# Nanobody variants against a Campylobacter phosphopantetheinyl transferase

The surface covered by the nanobody on its target, a phosphopantetheinyl transferase family protein from Campylobacter, comprised a largely hydrophobic helical patch and neighbouring strands offering lysines and an accessible backbone edge. All structures and binding effects described here were computed and would need experimental confirmation.

Target sequence: MPKFALFITTKALHSFNLYKSDKRRLKKYPNLKYQSGFLLSRSLKWQFKLKDKICISHKKDICVIARSKRKIGIDIEELKERNFGAVMDFCFSNDEKNLVKNADDKLLAFYQIYTTKEAFIKLQNLGFSHLQSVNFNAILNRMKTKHITYKNFLITIVYKGK

Starting nanobody sequence: QVQLQESGGGLVQAGGSLRLSCTTSGFTNRIYYMSWFRQAPGEEREFVGEILWVLGVTRYADSVKGRFTISRDNAKNTFYLQMNSLKTEDTAVYYCAREATITLGLVTDEYDPWGQGTQVTVSS

This is the structural model for those sequences.
Amino acid sequence: MPKFALFITTKALHSFNLYKSDKRRLKKYPNLKYQSGFLLSRSLKWQFKLKDKICISHKKDICVIARSKRKIGIDIEELKERNFGAVMDFCFSNDEKNLVKNADDKLLAFYQIYTTKEAFIKLQNLGFSHLQSVNFNAILNRMKTKHITYKNFLITIVYKGK
Amino acid sequence: QVQLQESGGGLVQAGGSLRLSCTTSGFTNRIYYMSWFRQAPGEEREFVGEILWVLGVTRYADSVKGRFTISRDNAKNTFYLQMNSLKTEDTAVYYCAREATITLGLVTDEYDPWGQGTQVTVSS
Repeated sequence: MPKFALFITTKALHSFNLYKSDKRRLKKYPNLKYQSGFLLSRSLKWQFKLKDKICISHKKDICVIARSKRKIGIDIEELKERNFGAVMDFCFSNDEKNLVKNADDKLLAFYQIYTTKEAFIKLQNLGFSHLQSVNFNAILNRMKTKHITYKNFLITIVYKGK
Repeated sequence: QVQLQESGGGLVQAGGSLRLSCTTSGFTNRIYYMSWFRQAPGEEREFVGEILWVLGVTRYADSVKGRFTISRDNAKNTFYLQMNSLKTEDTAVYYCAREATITLGLVTDEYDPWGQGTQVTVSS
């Protein structure tokens, strides 16, 4: 039995329609019509008839959508060097920092933890301020996780199946 | 094409220890999860434990927690199952497996490839 469906796009359709809820959002925030994330995601939603039971993530010119009968979270991040120390000080617990410190591939280790936490926060409908309150090992004990490398991006999906 | 090969099985008395190895070949892409399973005669294949390769994080079935330890050696493309305080109910064929590559579209919880298996027999 499928656990979820995964959709990716790097290019919006030339023309596409919006679902009612997306039309209301555009009316409230008109500048969204100029944002690539909005265009890519709503084009993809229309193309594959993804009205509900979805989670959306985008980075640069890539948009991903996961759809599931159960709760699902998805996050995409570019695998690039950053000041990880500063981000980890604000977002990671000490045990999560140690996982990164001890990994051979510290960049990938950082993004695996970060995207897993972000995907779980989206699954729980929590705000980004909850990054410190969720723990990577706790997520792994409660949830199924999948990771995909796509070009120089990491895509992480968190879903219930345990 | 990725291949997995288990080794290290054998006969051991209850209370004893064994270390199983799983060597990967033909695989150069990133590995996210590697798992151990076991199957006793007449039973379904049972999850034993897994390792998140990059992070070294491990998880175990309740039946083996505290007795079994998974580790890895990146230089040798090998991961291990250290089995301590063995019991007769641990008797099974042990398999290593990799979580199947995720593709666009419908996603299931599948493993591919599997190793051929190594027999562990625990005598009383």

Residues were numbered sequentially along each chain, without an antibody numbering scheme. Of the binder's loops, CDR2 covered the helical patch, CDR1 lay between target Leu108 and His147, and CDR3 paired with the target's N-terminal strand and reached its lysines. Each round mutated the best design so far and was compared with it.

## 1. R30S and V54W

The variant carrying R30S and V54W ranked far lower. Binder Arg30 had rested against target Leu108, and binder Val54 against target Leu108 and Ala109. No reliable binding geometry emerged for the variant. Tryptophan may have been too bulky for this helical surface, but its effect was not isolated.

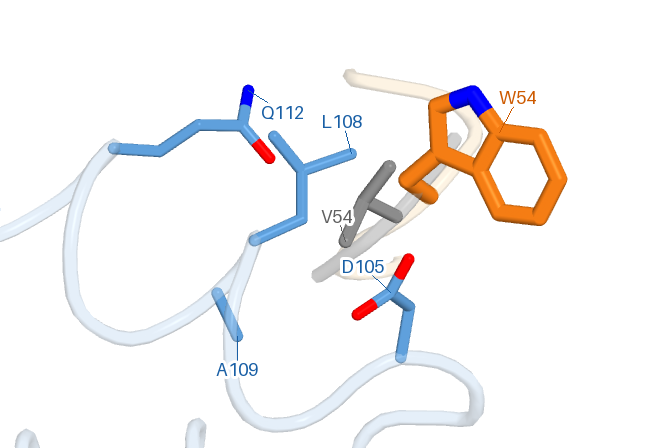
V54W is shown with target Asp105, Leu108, Ala109 and Gln112, with the old side chain gray, the new one orange and target residues blue. Here and below, any dashes link polar atoms that lie close in one sampled model; the description keeps to bonds found in a majority of the models.

## 2. V54M and E99Y

Together, V54M and E99Y were predicted to make binding much worse. They lengthened the side chain facing target Leu108 and Ala109 and removed the carboxylate that had formed a salt bridge with target Lys146. Crowding or the lost charge pair could have been responsible, but the modelled complex was too uncertain to tell.

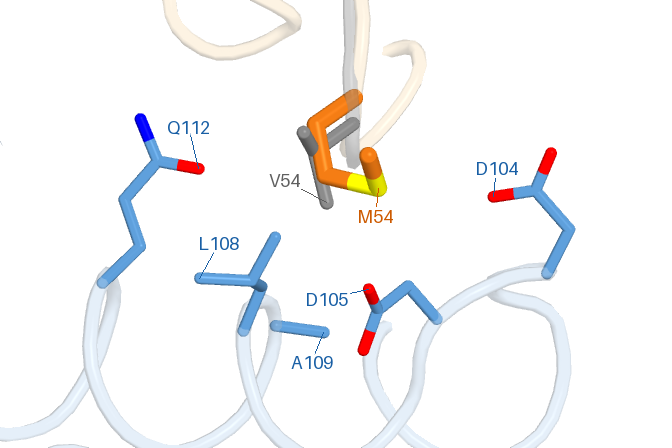
V54M appears beside target Leu108, Ala109 and Gln112.

## 3. Y111R

Y111R, in CDR3, ranked far worse. Binder Tyr111 had made no consistent target contact, and the variant could not be placed reliably, so contacts did not explain the result. Arginine might have disturbed the loop's shape or added unfavorable charge near the target's lysines.

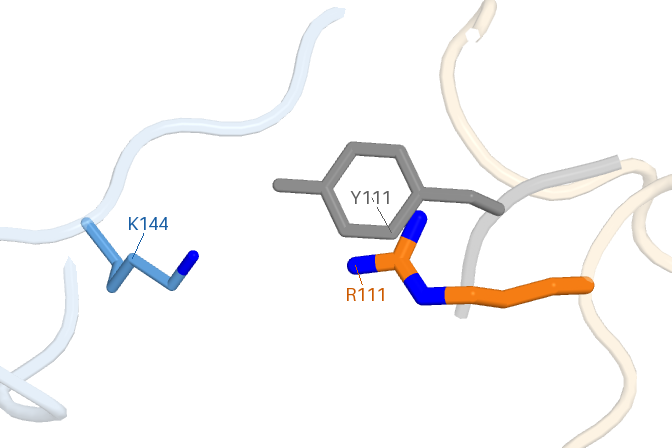
Y111R is shown near target Lys144, with the variant laid onto the earlier design's pose.

## 4. Y32D

With Y32D, the nanobody was expected to be a weaker binder. Its Tyr32 had nestled among target Leu108, Gln112, His147 and Leu154 and hydrogen-bonded to Thr149. The variant's placement was uncertain, but a short, charged aspartate probably could not replace the ring on this partly nonpolar surface.

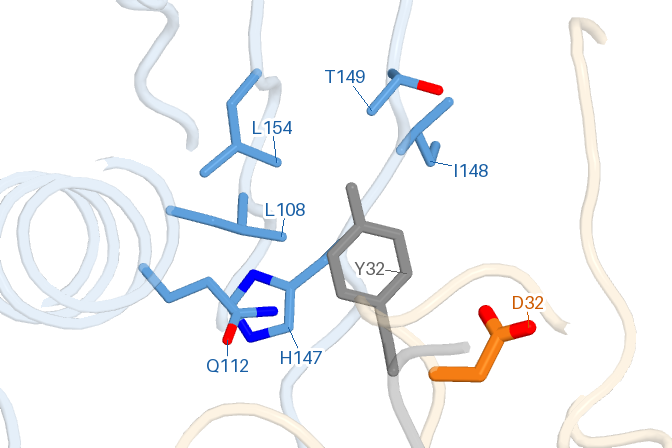
Y32D is drawn among target Leu108, Gln112, His147, Thr149 and Leu154.

## 5. L55I

L55I left the ranking about the same, and the starting design was retained. Isoleucine kept leucine's contacts with target Ala109, Gln112, Ile113 and Phe136 and added Leu99, while binder Asp109 lost its salt bridge to target Lys144. An exchange between hydrophobic side chains of equal size was consistent with little net change.

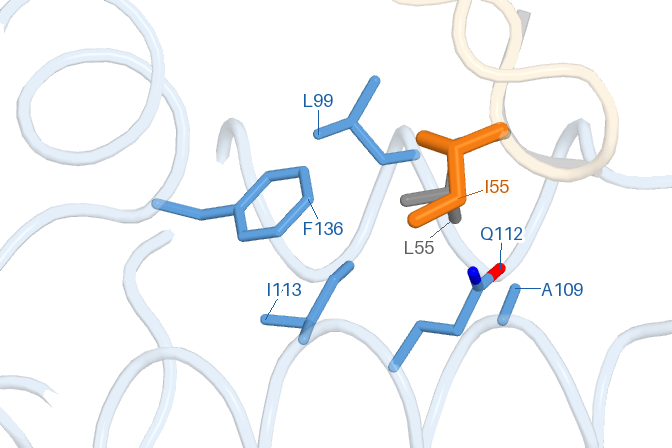
Target Leu99, Ala109, Gln112, Ile113 and Phe136 are shown around L55I.

## 6. L55V

L55V ranked higher and became the best design so far. Valine still touched target Ala109, Ile113 and Phe136 but no longer reached Gln112, so added contact did not explain the gain. Since isoleucine, also beta-branched, had made little difference, valine's smaller size may have let CDR2 settle more comfortably against the helices.

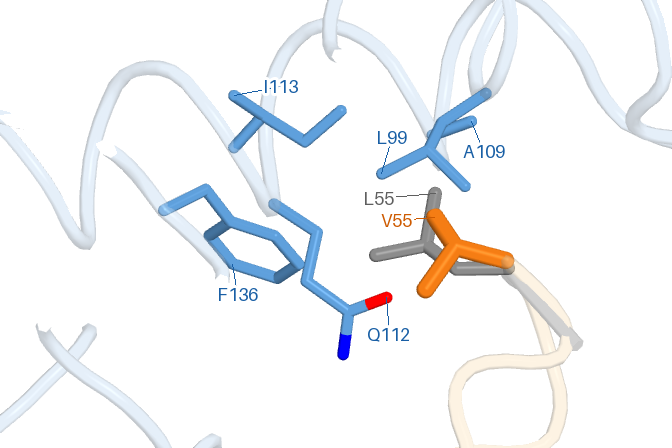
L55V is shown with target Leu99, Ala109, Gln112, Ile113 and Phe136.

## 7. V57D and G105S

Adding V57D and G105S gave a design that ranked far lower, with no dependable model of its complex. Binder Val57 had covered target Leu99 and Leu140, where a buried carboxylate would probably be costly. Binder Gly105 had formed a backbone hydrogen bond with target Leu6, possibly in a conformation less accessible to serine. Neither mutation was tested alone.

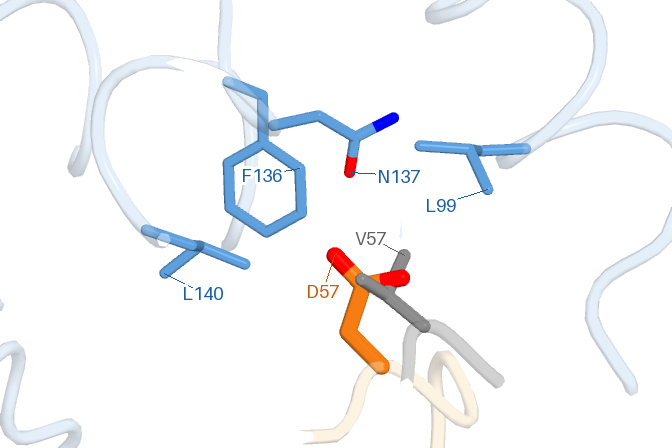
V57D is drawn with target Leu99, Phe136, Asn137 and Leu140.

## 8. R30L and D109E

The R30L and D109E variant was predicted to bind much worse. Binder Arg30, which by now lay against target Thr149, gave way to a leucine without lasting contact. Binder Glu109 kept aspartate's contact with target Lys3 and hydrogen bond to Tyr159 but lost the salt bridge to Lys146, suggesting that its extra length misplaced the charge. Binder Arg59 also approached the like-charged target Lys144.

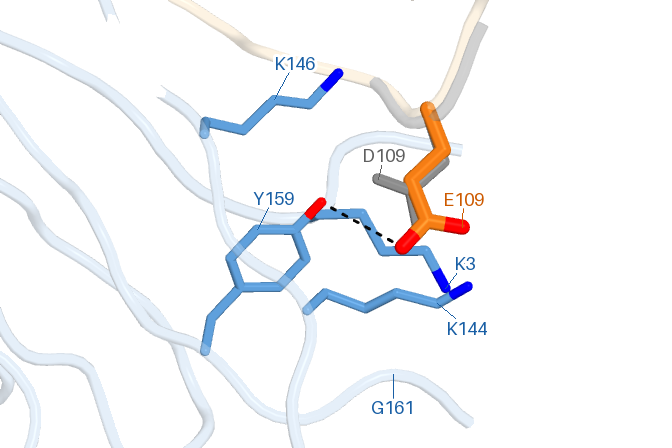
D109E appears with target Lys3, Lys144, Lys146 and Tyr159.

## 9. L52F and E99R

Combining L52F with E99R lowered the ranking sharply. Binder Leu52 had sat against target Gln112 and Phe136, where a larger ring may not have fitted. E99R reversed the charge of a salt-bridge partner of target Lys146, plausibly turning attraction into repulsion. Both explanations remained tentative because the variant had no well-defined binding mode.

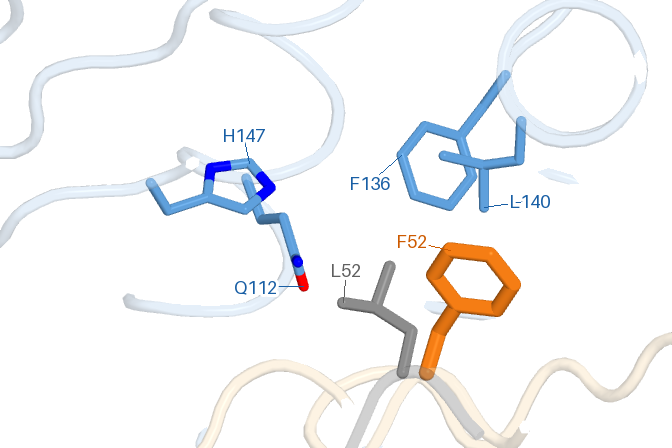
L52F is shown beside target Gln112, Phe136, Leu140 and His147.

## 10. R30N and I102Y

The pair R30N and I102Y ranked worse. Binder Asn30 only grazed target Leu108 and lacked arginine's contact with Thr149. Binder Tyr102 kept isoleucine's contact with target Lys146 but lost Ile148, perhaps because the ring fitted that strand less well. A new backbone hydrogen bond linking binder Ile31 to target Gln112 evidently did not compensate.

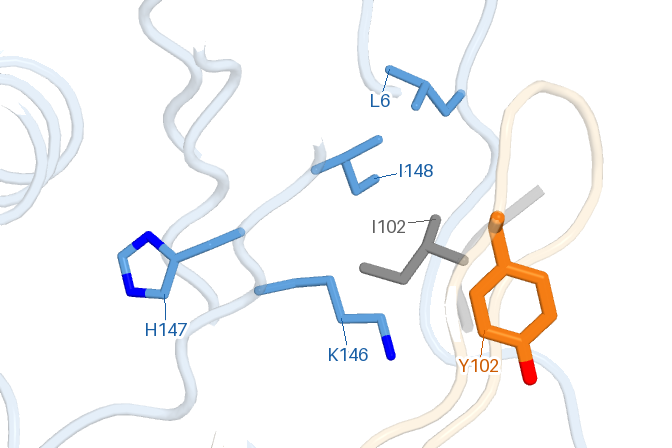
I102Y is drawn with target Leu6, Lys146, His147 and Ile148.

## 11. L104N and G105E

A weaker binder was expected from L104N with G105E. Binder Leu104 had covered target Leu6 and Ile8, whereas asparagine made no stable contact. Binder Glu105 merely brushed target Leu6, Phe7 and Phe48, without glycine's backbone hydrogen bond to Leu6. Neighbouring binder residues Leu106 and Asp109 also lost contacts, suggesting that the polar pair loosened CDR3 from the target's N-terminal strand.

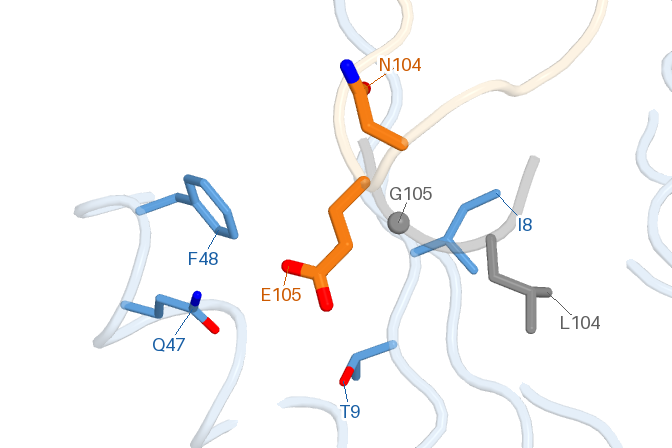
L104N and G105E are shown with target Ile8, Thr9, Gln47 and Phe48, with the old binder laid onto the new pose.

## 12. R30S

On its own, R30S ranked lower. Serine lost arginine's contact with target Thr149, and binder Arg59 again came close to target Lys144. Arginine's long reach may have been useful here, in line with the poorer ranking of every variant that replaced it.

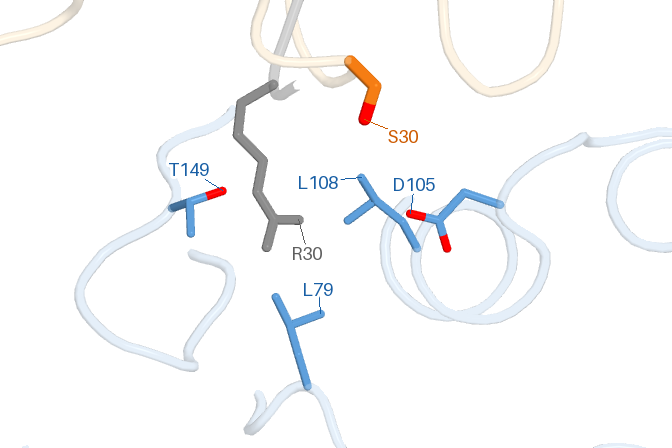
R30S appears with target Leu79, Asp105, Leu108 and Thr149.

## 13. I31N

The I31N variant was predicted to bind worse. Binder Ile31 had lacked a persistent contact, whereas asparagine touched target Leu108, made a backbone hydrogen bond to Gln112 and hydrogen-bonded to Thr149. However, binder Leu52 lost its contact with target Phe136, and binder Glu99 its close packing with target Lys146. These losses may have outweighed the local gains.

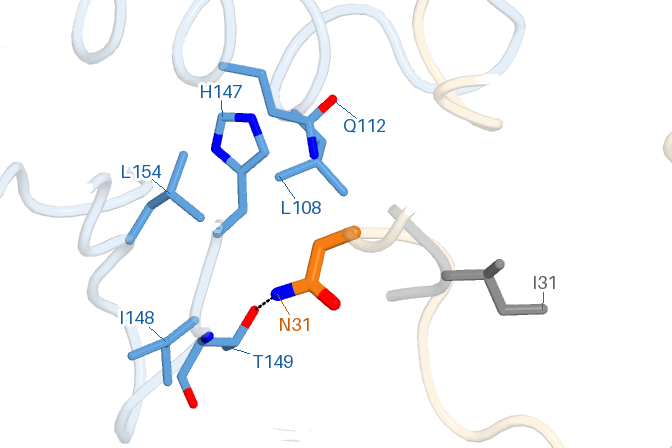
I31N is shown with target Leu108, Gln112, His147 and Thr149, with the old binder laid onto the new pose.

## 14. I102V and T108S

The design with I102V and T108S ranked better, and both mutations were carried forward with L55V. Binder Val102 preserved the contacts with target Lys146 and Ile148 using a smaller side chain. Binder Ser108 exchanged threonine's contact with target Pro2 for a hydrogen bond to the backbone of Met1, possibly securing the target's N terminus. Binder Glu99 lost its packing against target Lys146, and neither mutation could be credited separately.

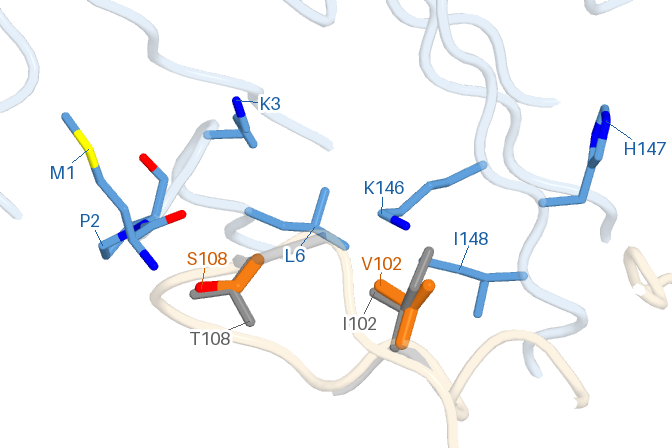
I102V and T108S are drawn with target Met1, Pro2, Lys146 and Ile148.

## 15. I31N and Y33W

I31N with Y33W was expected to yield a stronger binder, and this variant became the best design so far. Binder Ile31 had by then come to rest against target Leu108, His147 and Leu154; asparagine kept the His147 contact and hydrogen-bonded to Gln112 and Thr149. Binder Trp33, like tyrosine, hydrogen-bonded to target Thr145, but also bonded to its backbone and reached Leu140. In CDR2, Leu52 shifted from target Gln112 to His147, while binder Val54 gained target Gln112 and binder Val55 gained target Leu99.

Because I31N alone had ranked lower, the larger ring bridging helix and strand was a plausible contributor. The background had changed since round 13, however, and Y33W was never tested alone.

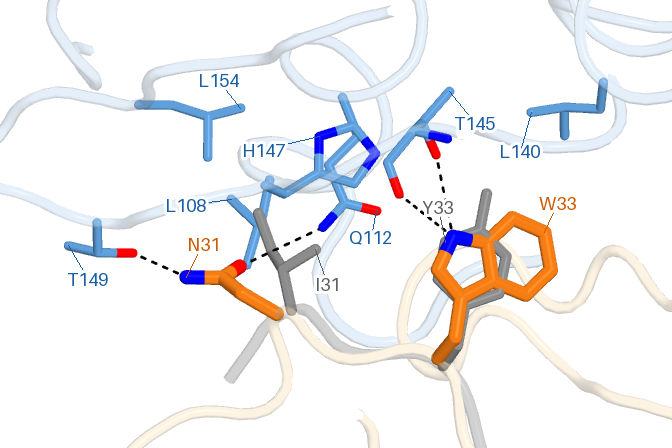
I31N and Y33W appear with target Gln112, Leu140, Thr145, His147 and Thr149.

## 16. V55S and V107I

The variant with V55S and V107I ranked far worse and was not kept. Binder Val55 had sat among target Leu99, Ala109, Gln112, Ile113 and Phe136, a mostly nonpolar site probably ill-suited to serine. Binder Val107 had made backbone hydrogen bonds with target Lys3 and Phe4 and touched Phe4 and Lys146, an arrangement that extra bulk might have strained. The predicted complex was too unreliable to separate these possibilities.

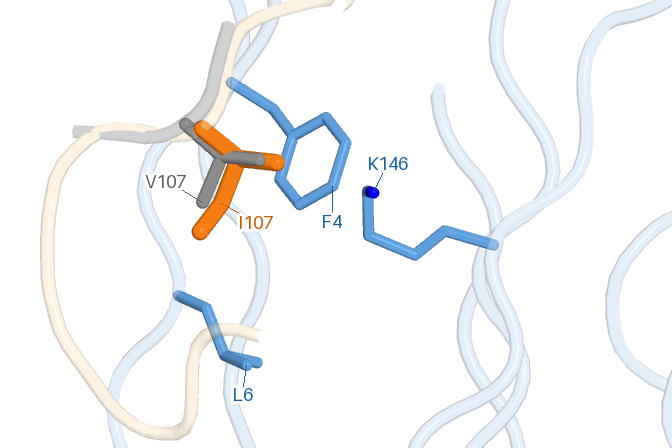
V107I is shown with target Phe4, Leu6 and Lys146.

## The final design and what the predictions favored

The best design overall came from round 15 and carried I31N, Y33W, L55V, I102V and T108S. It ranked far higher than the start, and its interface was predicted with confidence.

Final sequence: QVQLQESGGGLVQAGGSLRLSCTTSGFTNRNYWMSWFRQAPGEEREFVGEILWVVGVTRYADSVKGRFTISRDNAKNTFYLQMNSLKTEDTAVYYCAREATVTLGLVSDEYDPWGQGTQVTVSS

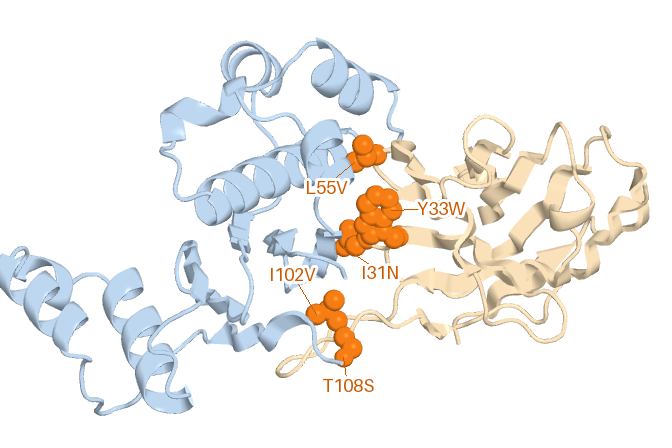
The whole final complex is shown with the target pale blue, the binder pale orange and the side chains that differ from the start as orange spheres.

On the helical patch, the predictions favored compact hydrophobic side chains, with valines at binder positions 54, 55 and 57 covering target Leu99, Leu108, Ala109, Ile113, Phe136 and Leu140. In CDR1, they favored the hydrogen-bonding Asn31 when accompanied by the large aromatic Trp33. They also favored retaining binder Arg30, Tyr32 and Tyr111, although none made a steady contact in the final model.

Along the strands, the preferred CDR3 paired the backbone of Gly105 and Val107 with target Lys3, Phe4 and Leu6. It placed aliphatic side chains at positions 102 and 104 and a small hydroxyl-bearing one at 108, while its acidic Glu99 and Asp109 met the positive patch at target Lys144 and Lys146.

Variants ranked lower when they put bulk at binder position 52 or 54, polar groups at 55, 57 or 104, or a side chain at 105, or when they replaced either acid. Those mutations were all tested in pairs, so the predictions argued against the combinations more firmly than against any single one.